# Fitting a nanobody to an acyl-CoA thioesterase

A binder at this site had to satisfy several kinds of chemistry at once. The target, an acyl-CoA thioesterase from a Planctomycetota bacterium, offered scattered hydrophobic side chains, a glycine-rich loop that was mostly backbone, and acidic groups that are costly to pull away from water. All structures and binding effects described here came from computation, not measurement.

Target sequence: MAGFAKEFQVRSYELDSLGHLNNAVFFSYLEEATWQALADRGLPFRGFAQLGWWPVVVHAALDFHVELLPGDVVEVRGWPESYGNTSMSLGYEIVRVSDGAKAASGRRVWVITLTGGGKIPVPQELREALGEPC

Starting nanobody: EVQLVESGGGQVETGGSLRLSCQASGSISGIEIEAWFRQRPGKEREFVATINVKTGRTTYGSSVKGRFTISRDNAKSTVYLQMNSLKPEDTAVYYCYAFYKGTYSWGQGTQVTVSS

Here is the predicted structure of the unmutated complex.
């Protein structure tokens, strides 16, 4: 199926001033989970870069529902929502593994560029790696 | 370094066809991606088509899909753009592009003019 999931453990140095997972780090988890999933599917970051393809994040948004603490394990779930001409939307959900609570949900929009050439349509290789929209 | 030379441009009537060629020379063994871009009058350069040199996979811009075909002769290090069912809006300078070893090269461009 199109969706993917990757696990992360909250680290003590990833906290905000209140002692909870920094909201910026949630976005870092989305990025890392996405690249780990692509790598598992034969399109690791270095291979993507070797072809001159660069995803540019042009939109990223999360709603935060539950605070996370050091030692919490989360599952970052992602899926393709849609493919536009030169863009694609990825949906995300972050779930705390211990109790199944949805800690965050949202989306990111990528625009695909070719080095020196600007926006290009989403490459076939990337569509194949991520699959059909959910 | 890779040098690219386009040829095959010219004037053609609406509905006609043209085939562009782009000959690569220099350090050609490292080419991963080749592509065609175009610049229409008063517009920014835009993507037309690309081919993955190793896999042969192709991707097309939405305005040309179904009418244009990119292909490559690996033995000659030459990429082609077959342009069918041409329209006046296809009038542009067409540029060949190659990505290799973390960098890129552009050709000088070839003019295609589609008359009404």
């Amino acid at each position: 199926m199109a969706g993917f999931a990757k696990e992360f453990q909250v680290r003590s140095y990833e906290l905000d001033s209140l002692g909870h997972l920094n909201n910026a780090v949630f976005f870092s988890y989305l990025e890392e989970a996405t690249w780990q999933a692509l790598a598992d599917r034969g399109l690791p970051f270095r291979g993507f870069a070797q072809l001159g393809w660069w995803p540019v994040v042009v939109h990223a948004a999360l709603d935060f529902h539950v605070e996370l603490l050091p030692g919490d394990v989360v599952e970052v779930r992602g899926w393709p929502e849609s493919y536009g001409n030169t863009s694609m939307s990825l949906g995300y959900e972050i779930v705390r593994v211990s109790d199944g609570a949805k800690a965050a949900s949202g989306r990111r929009v990528w625009v695909i560029t070719l080095t020196g050439g600007g926006k290009i349509p989403v490459p076939q290789e990337l569509r194949e790696a991520l699959g059909e929209p959910c | 370094e890779v040098q690219l030379v386009e040829s095959g441009g010219g004037q053609v009537e609406t509905g006609g066809s043209l085939r562009l060629s782009c000959q690569a020379s220099g350090s050609i063994s490292g080419i991963e991606i080749e592509a065609w871009f175009r610049q229409r009058p008063g517009k920014e350069r835009e993507f037309v088509a690309t081919i993955n040199v190793k896999t042969g996979r192709t991707t097309y811009g939405s305005s040309v899909k179904g009418r244009f075909t990119i292909s490559r002769d690996n033995a000659k290090s030459t990429v082609y753009l077959q342009m069918n069912s041409l329209k006046p809006e296809d009038t542009a300078v067409y540029y060949c592009y190659a990505f290799y070893k973390g960098t890129y090269s552009w050709g000088q461009g070839t003019q295609v003019t589609v008359s009404s």

Residues are numbered sequentially along each chain, not by an antibody convention. Every change was made in the nanobody, and each mutant was built on and compared with the best design so far, called the current lead.

Mutant 1. Phe99→Gln replaced a CDR3 ring that rested against the target's Gln50, Leu51, Gly52 and Thr115. By prediction, the change was likely a setback, and the starting design remained the current lead. Gln99 hydrogen-bonded to the Gly52 backbone but touched none of the other three residues. One new polar bond apparently could not repay the loss of a broad contact.

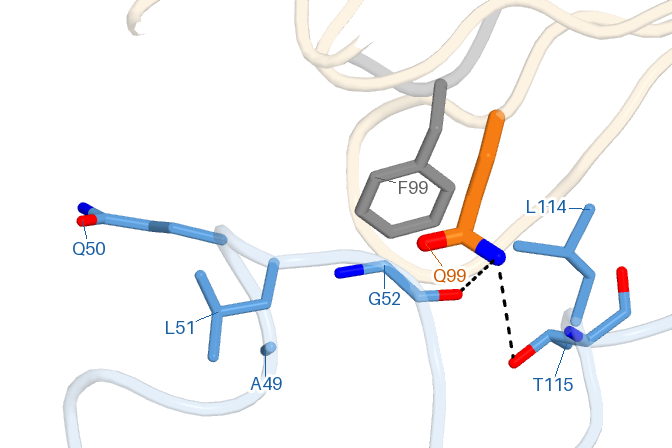
Phe99→Gln near target Gln50, Leu51, Gly52 and Thr115, with the old side chain gray, the new one orange and target residues blue. These views use one predicted model apiece and draw its polar contacts as dashes; only those that persist from model to model count as bonds in the text.

Mutant 2. Gly30→Ser and Ile33→Thr were made together in CDR1, where Gly30 had no lasting target contact and Ile33 lay against the target's Leu51 and Trp53. For binding, the pair was predicted to be beneficial, and this mutant became the current lead. Ser30 stayed clear of the target, while Thr33 hydrogen-bonded to the Leu51 backbone and touched Leu114. The binder's Glu32 also met Gln50 and Leu51. Threonine, branched like isoleucine but polar, may have suited this mixed surface, though neither change was tested alone.

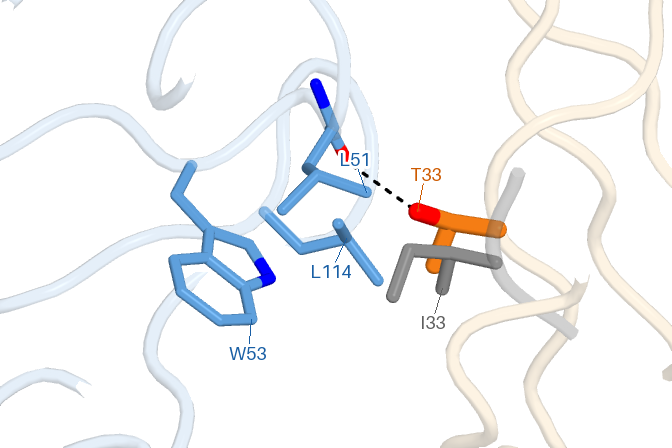
Ile33→Thr beside target Leu51, Trp53 and Leu114.

Mutant 3. Arg57→Tyr accompanied Tyr97→His. Arg57, in CDR2, had touched the target's Glu125 and formed a salt bridge with Glu128. Tyr97, in CDR3, had lain against the target's Leu114 and Thr115 and hydrogen-bonded to the Thr115 backbone. With both changes made, the binder was expected to grip far more loosely than the current lead, and they were dropped. No reliable binding arrangement emerged. Histidine's shorter reach may have mattered, but the two effects could not be separated.

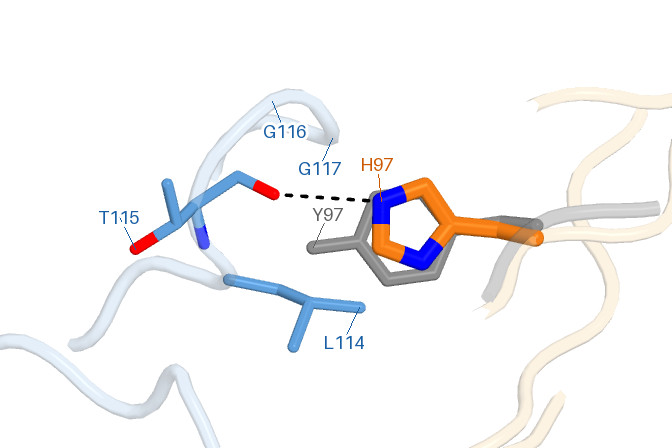
Tyr97→His by the target stretch from Leu114 to Gly117.

Mutant 4. Arg57→Lys and Tyr97→Ile altered the same two residues, one facing the target's glutamates and the other its Leu114 and Thr115. In the calculations, this form performed far worse than the current lead and was set aside. Again the complex could not be modelled with confidence. Lysine preserved the positive charge, so suspicion fell on isoleucine, which has neither a ring nor a hydroxyl.

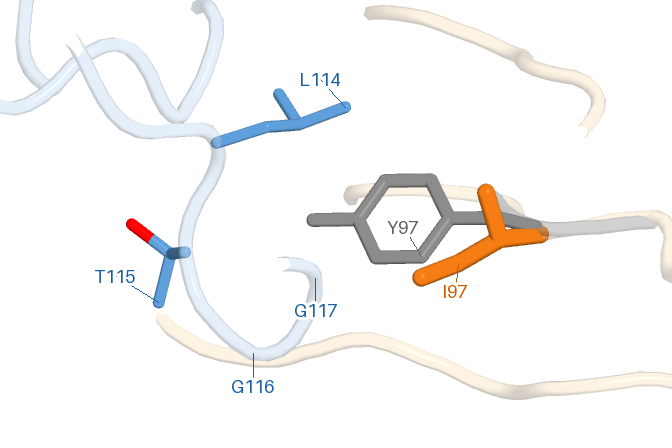
Tyr97→Ile, laid onto the earlier design's pose, with target Leu114 to Gly117.

Mutant 5. Tyr97→Asp was made alone, replacing the ring that met the target's Leu114 and Thr115. The mutant's affinity was estimated to be far lower than that of the current lead, which was retained. Its placement on the target was uncertain. A short, charged side chain probably could neither cover the leucine nor reproduce tyrosine's backbone hydrogen bond.

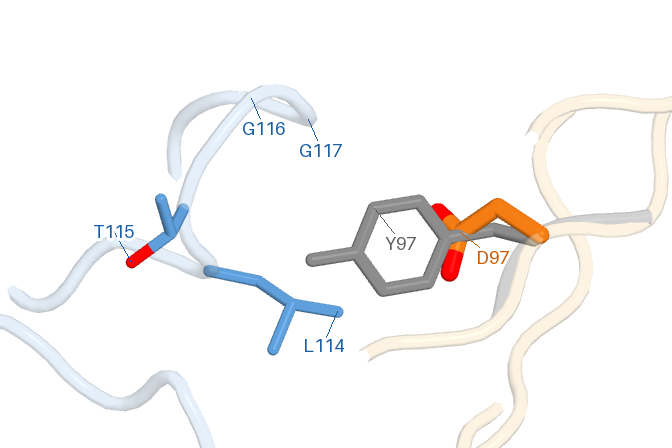
Tyr97→Asp, superimposed on the earlier design's pose, near target Leu114 to Gly117.

Mutant 6. Thr55→Leu changed a CDR2 residue that only grazed the target's Glu125, while Tyr97→Phe removed the hydroxyl from the ring bonded to Thr115. In the model, the pair appeared strongly detrimental to binding, and it was not kept. Leu55 made no stable contact. Phe97 touched the target's Leu114, Gly116 and Gly117, but the bond to Thr115 was gone. This suggested that a ring alone was insufficient, although Leu55 may have shared the blame.

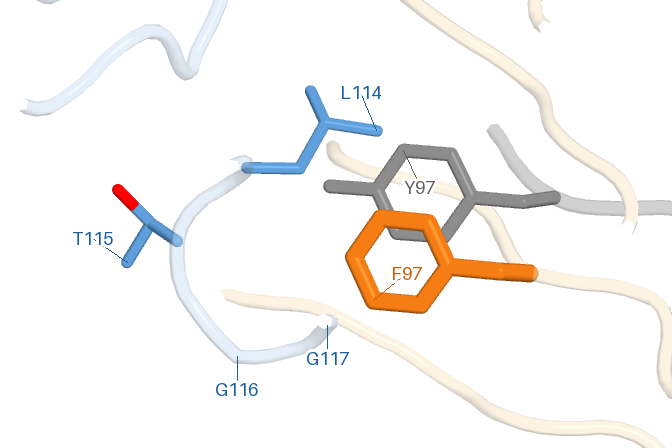
Tyr97→Phe alongside target Leu114, Thr115, Gly116 and Gly117.

Mutant 7. Gly replaced the ring that spanned the target's Gln50, Leu51, Gly52 and Thr115, in the change Phe99→Gly. The computed result was a likely setback, so the current lead stood. Gly99 had no consistent contact with the target, presumably leaving that patch uncovered. The binder's Arg57 gained contacts with the target's Gln124 and Glu125, evidently without making up the difference.

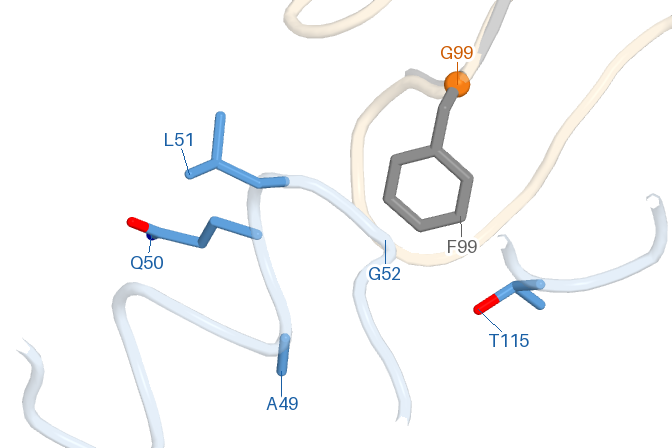
Phe99→Gly opposite target Ala49 to Gly52 and Thr115.

Mutant 8. Arg57→Lys was paired with Thr59→Met. Arg57 had engaged the target's Glu125 and Glu128, and Thr59 had touched Pro121. For binding, the combination was predicted to be neutral, and the current lead was unchanged. Lys57 formed a salt bridge with Glu125, while Met59 reached Ile120 and Pro123. These CDR2 positions seemed able to trade one set of contacts for another, though opposing effects could have cancelled.

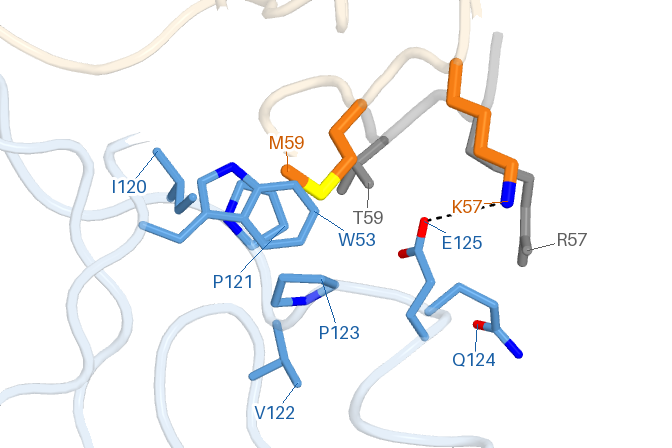
Thr59→Met and Arg57→Lys with target Trp53 and Ile120 to Glu125.

Mutant 9. Asn52→Trp enlarged a CDR2 residue that only brushed the target's Leu51 and Glu125. With this change, the binder was expected to hold on more loosely than the current lead, so asparagine stayed. Trp52 did settle against the target's Leu51 and Trp53, but the binder's Glu32 lost Leu51, and Arg57 switched its salt bridge from Glu128 to Glu125. The bulky ring may have bought its contacts by disturbing the surrounding fit.

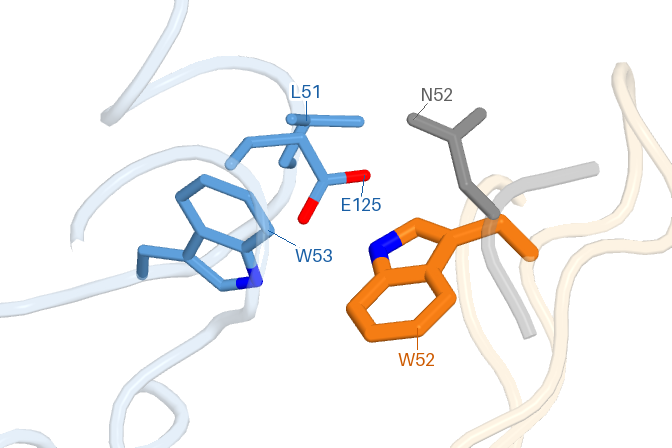
Asn52→Trp near target Leu51, Trp53 and Glu125.

Mutant 10. Phe99→Met put a flexible hydrophobic chain where the ring had covered the target's Gln50 to Gly52 and Thr115. Against the target, this form was modelled as performing far worse than the current lead, and it was discarded. Met99 touched only Gly52. Hydrophobicity alone seemed a poor substitute for a flat, rigid surface.

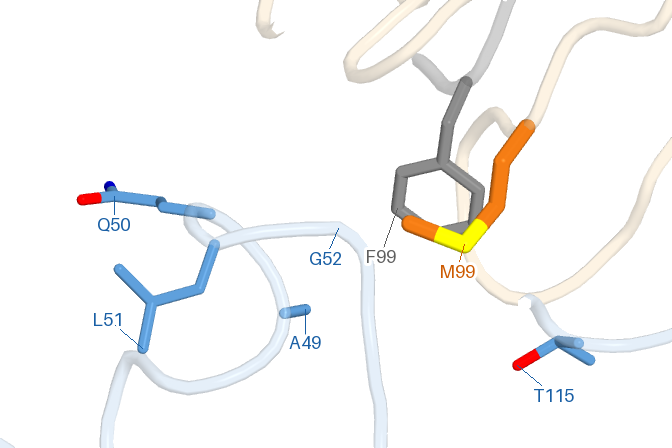
Phe99→Met facing target Ala49 to Gly52 and Thr115.

Mutant 11. Phe99→Leu placed a branched side chain at the same patch, between the target's Gln50 to Gly52 and Thr115. Estimated affinity was far below that of the current lead, and phenylalanine was kept. Leu99 reached Gly52 and Thr115 but missed Gln50 and Leu51. Every replacement here had lost those two contacts, which pointed to the ring's reach. The contacts did not explain why leucine and methionine fared worse than glycine.

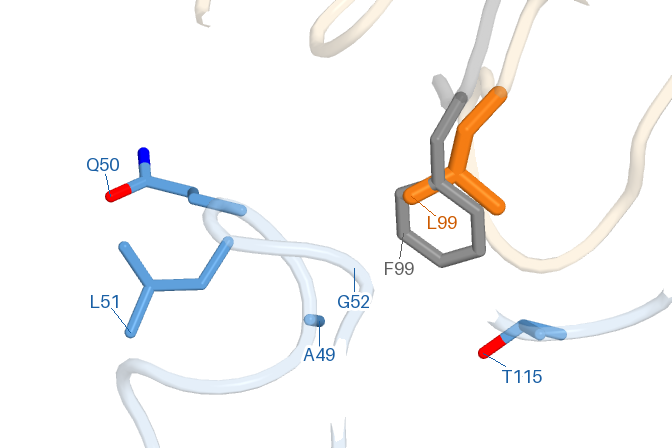
Phe99→Leu among target Ala49 to Gly52 and Thr115.

Mutant 12. Tyr104→Gln replaced a CDR3 ring lying against the target's Thr115 and Gly116. The change appeared inconsequential for predicted binding and was not carried forward. Gln104 made only glancing contact with the same two residues, suggesting that this ring had contributed little. A residue can sit at an interface without bearing much of the load.

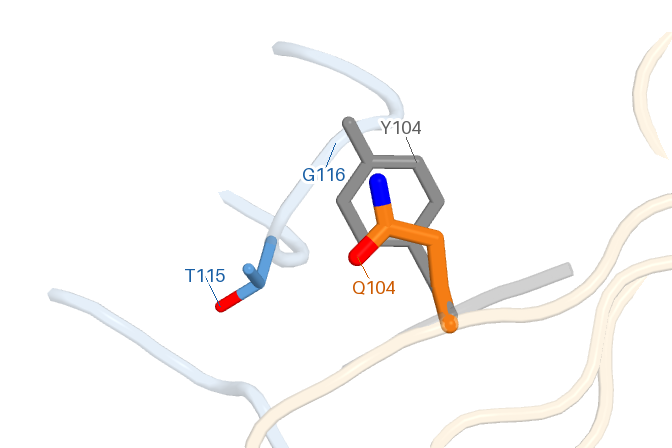
Tyr104→Gln next to target Thr115 and Gly116.

Mutant 13. Tyr97→Arg substituted a long, positive side chain for the ring that touched the target's Leu114 and bonded to Thr115. According to the prediction, it was likely a severe setback, leaving the current lead in place. No trustworthy complex was obtained. Arginine can donate hydrogen bonds, but its charge and flexibility probably suited this uncharged stretch poorly.

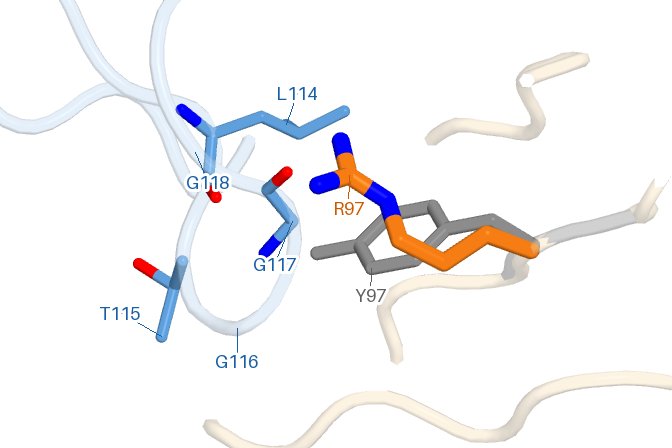
Tyr97→Arg, laid onto the earlier design's pose, with target Leu114 to Gly118.

Mutant 14. Tyr97→Ile, now on its own, replaced the same partner of the target's Leu114 and Thr115. For binding, it was computed to be highly detrimental, and tyrosine remained. The binder again found no convincing position. This change was therefore sufficient to account for the result of mutant 4, and it supported the inference that the position needed both ring and hydroxyl.

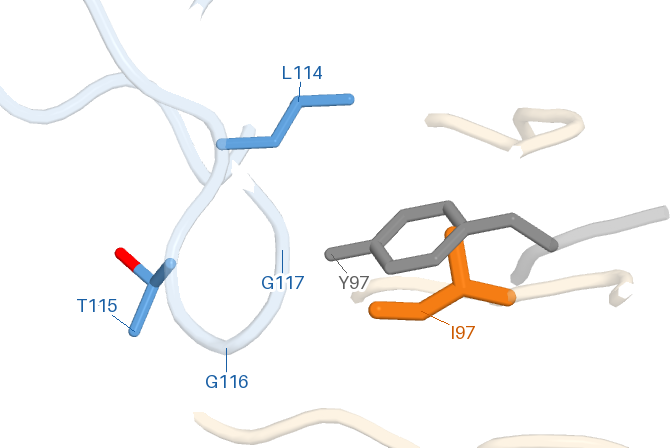
Tyr97→Ile near target Leu114 to Gly117.

Mutant 15. Glu32→Arg reversed the charge of a CDR1 residue resting on the target's Gln50 and Leu51. Once it was made, the binder was predicted to grip more tightly than the current lead, and this mutant took its place. Arg32 touched the same two residues, so the contacts did not explain the gain. A more favorable charge near a partly acidic surface was one possibility.

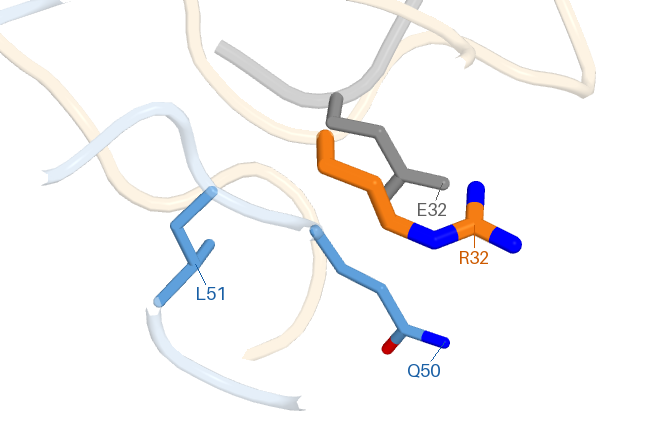
Glu32→Arg beside target Gln50 and Leu51.

Mutant 16. Arg57→Ser shortened the residue that touched the target's Glu125 and formed a salt bridge with Glu128. This form was modelled as performing better than the current lead and was adopted. Ser57 still touched Glu125, and although the salt bridge disappeared, the binder's Thr55 now pressed against Glu125 and hydrogen-bonded to it. The smaller side chain may have let CDR2 settle closer. Exposed salt bridges often contribute little, because water competes for both charges.

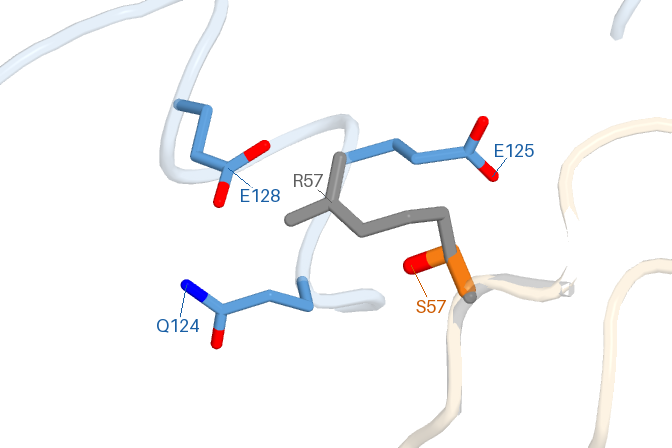
Arg57→Ser near target Gln124, Glu125 and Glu128.

Mutant 16 was the best design overall, carrying Gly30→Ser, Glu32→Arg, Ile33→Thr and Arg57→Ser. It was predicted to bind far better than the starting nanobody, with a confidently modelled interface.

Final nanobody: EVQLVESGGGQVETGGSLRLSCQASGSISSIRTEAWFRQRPGKEREFVATINVKTGSTTYGSSVKGRFTISRDNAKSTVYLQMNSLKPEDTAVYYCYAFYKGTYSWGQGTQVTVSS

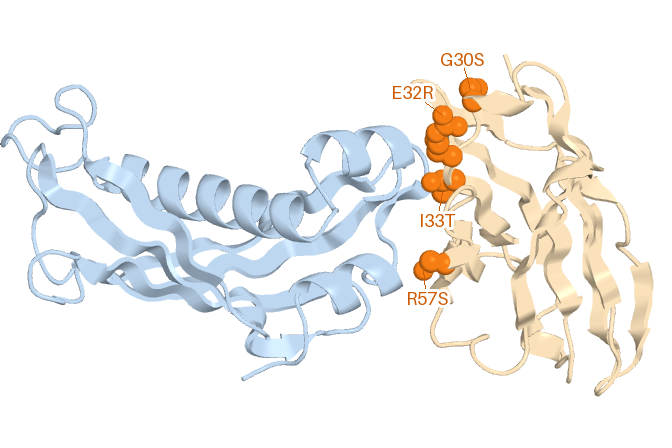
The whole final complex, with the target pale blue, the binder pale orange and side chains that differ from the start shown as orange spheres.

The predictions favored a binder built around two aromatic residues: Tyr97, covering the target's Leu114 and bonding to the Thr115 backbone, and Phe99, spanning Gln50 to Gly52 and Thr115. Every mutant that replaced either was predicted to bind more weakly, whereas binder position 104 tolerated glutamine. The framework residues Phe37, Phe47 and Trp106 also contacted the target between Leu114 and Pro121, but their importance went untested.

Around this core, the predictions favored small polar side chains: Thr33, introduced with Ser30, at the target's Leu51 backbone, and Asn52, Thr55 and Ser57 gathered around its Glu125. Arginine was preferred to glutamate at binder position 32, while the salt bridge from position 57 appeared dispensable. They argued against tryptophan at 52, charged or aliphatic replacements at 97, and trading the ring at 99 for a smaller or more flexible side chain, even a hydrophobic one.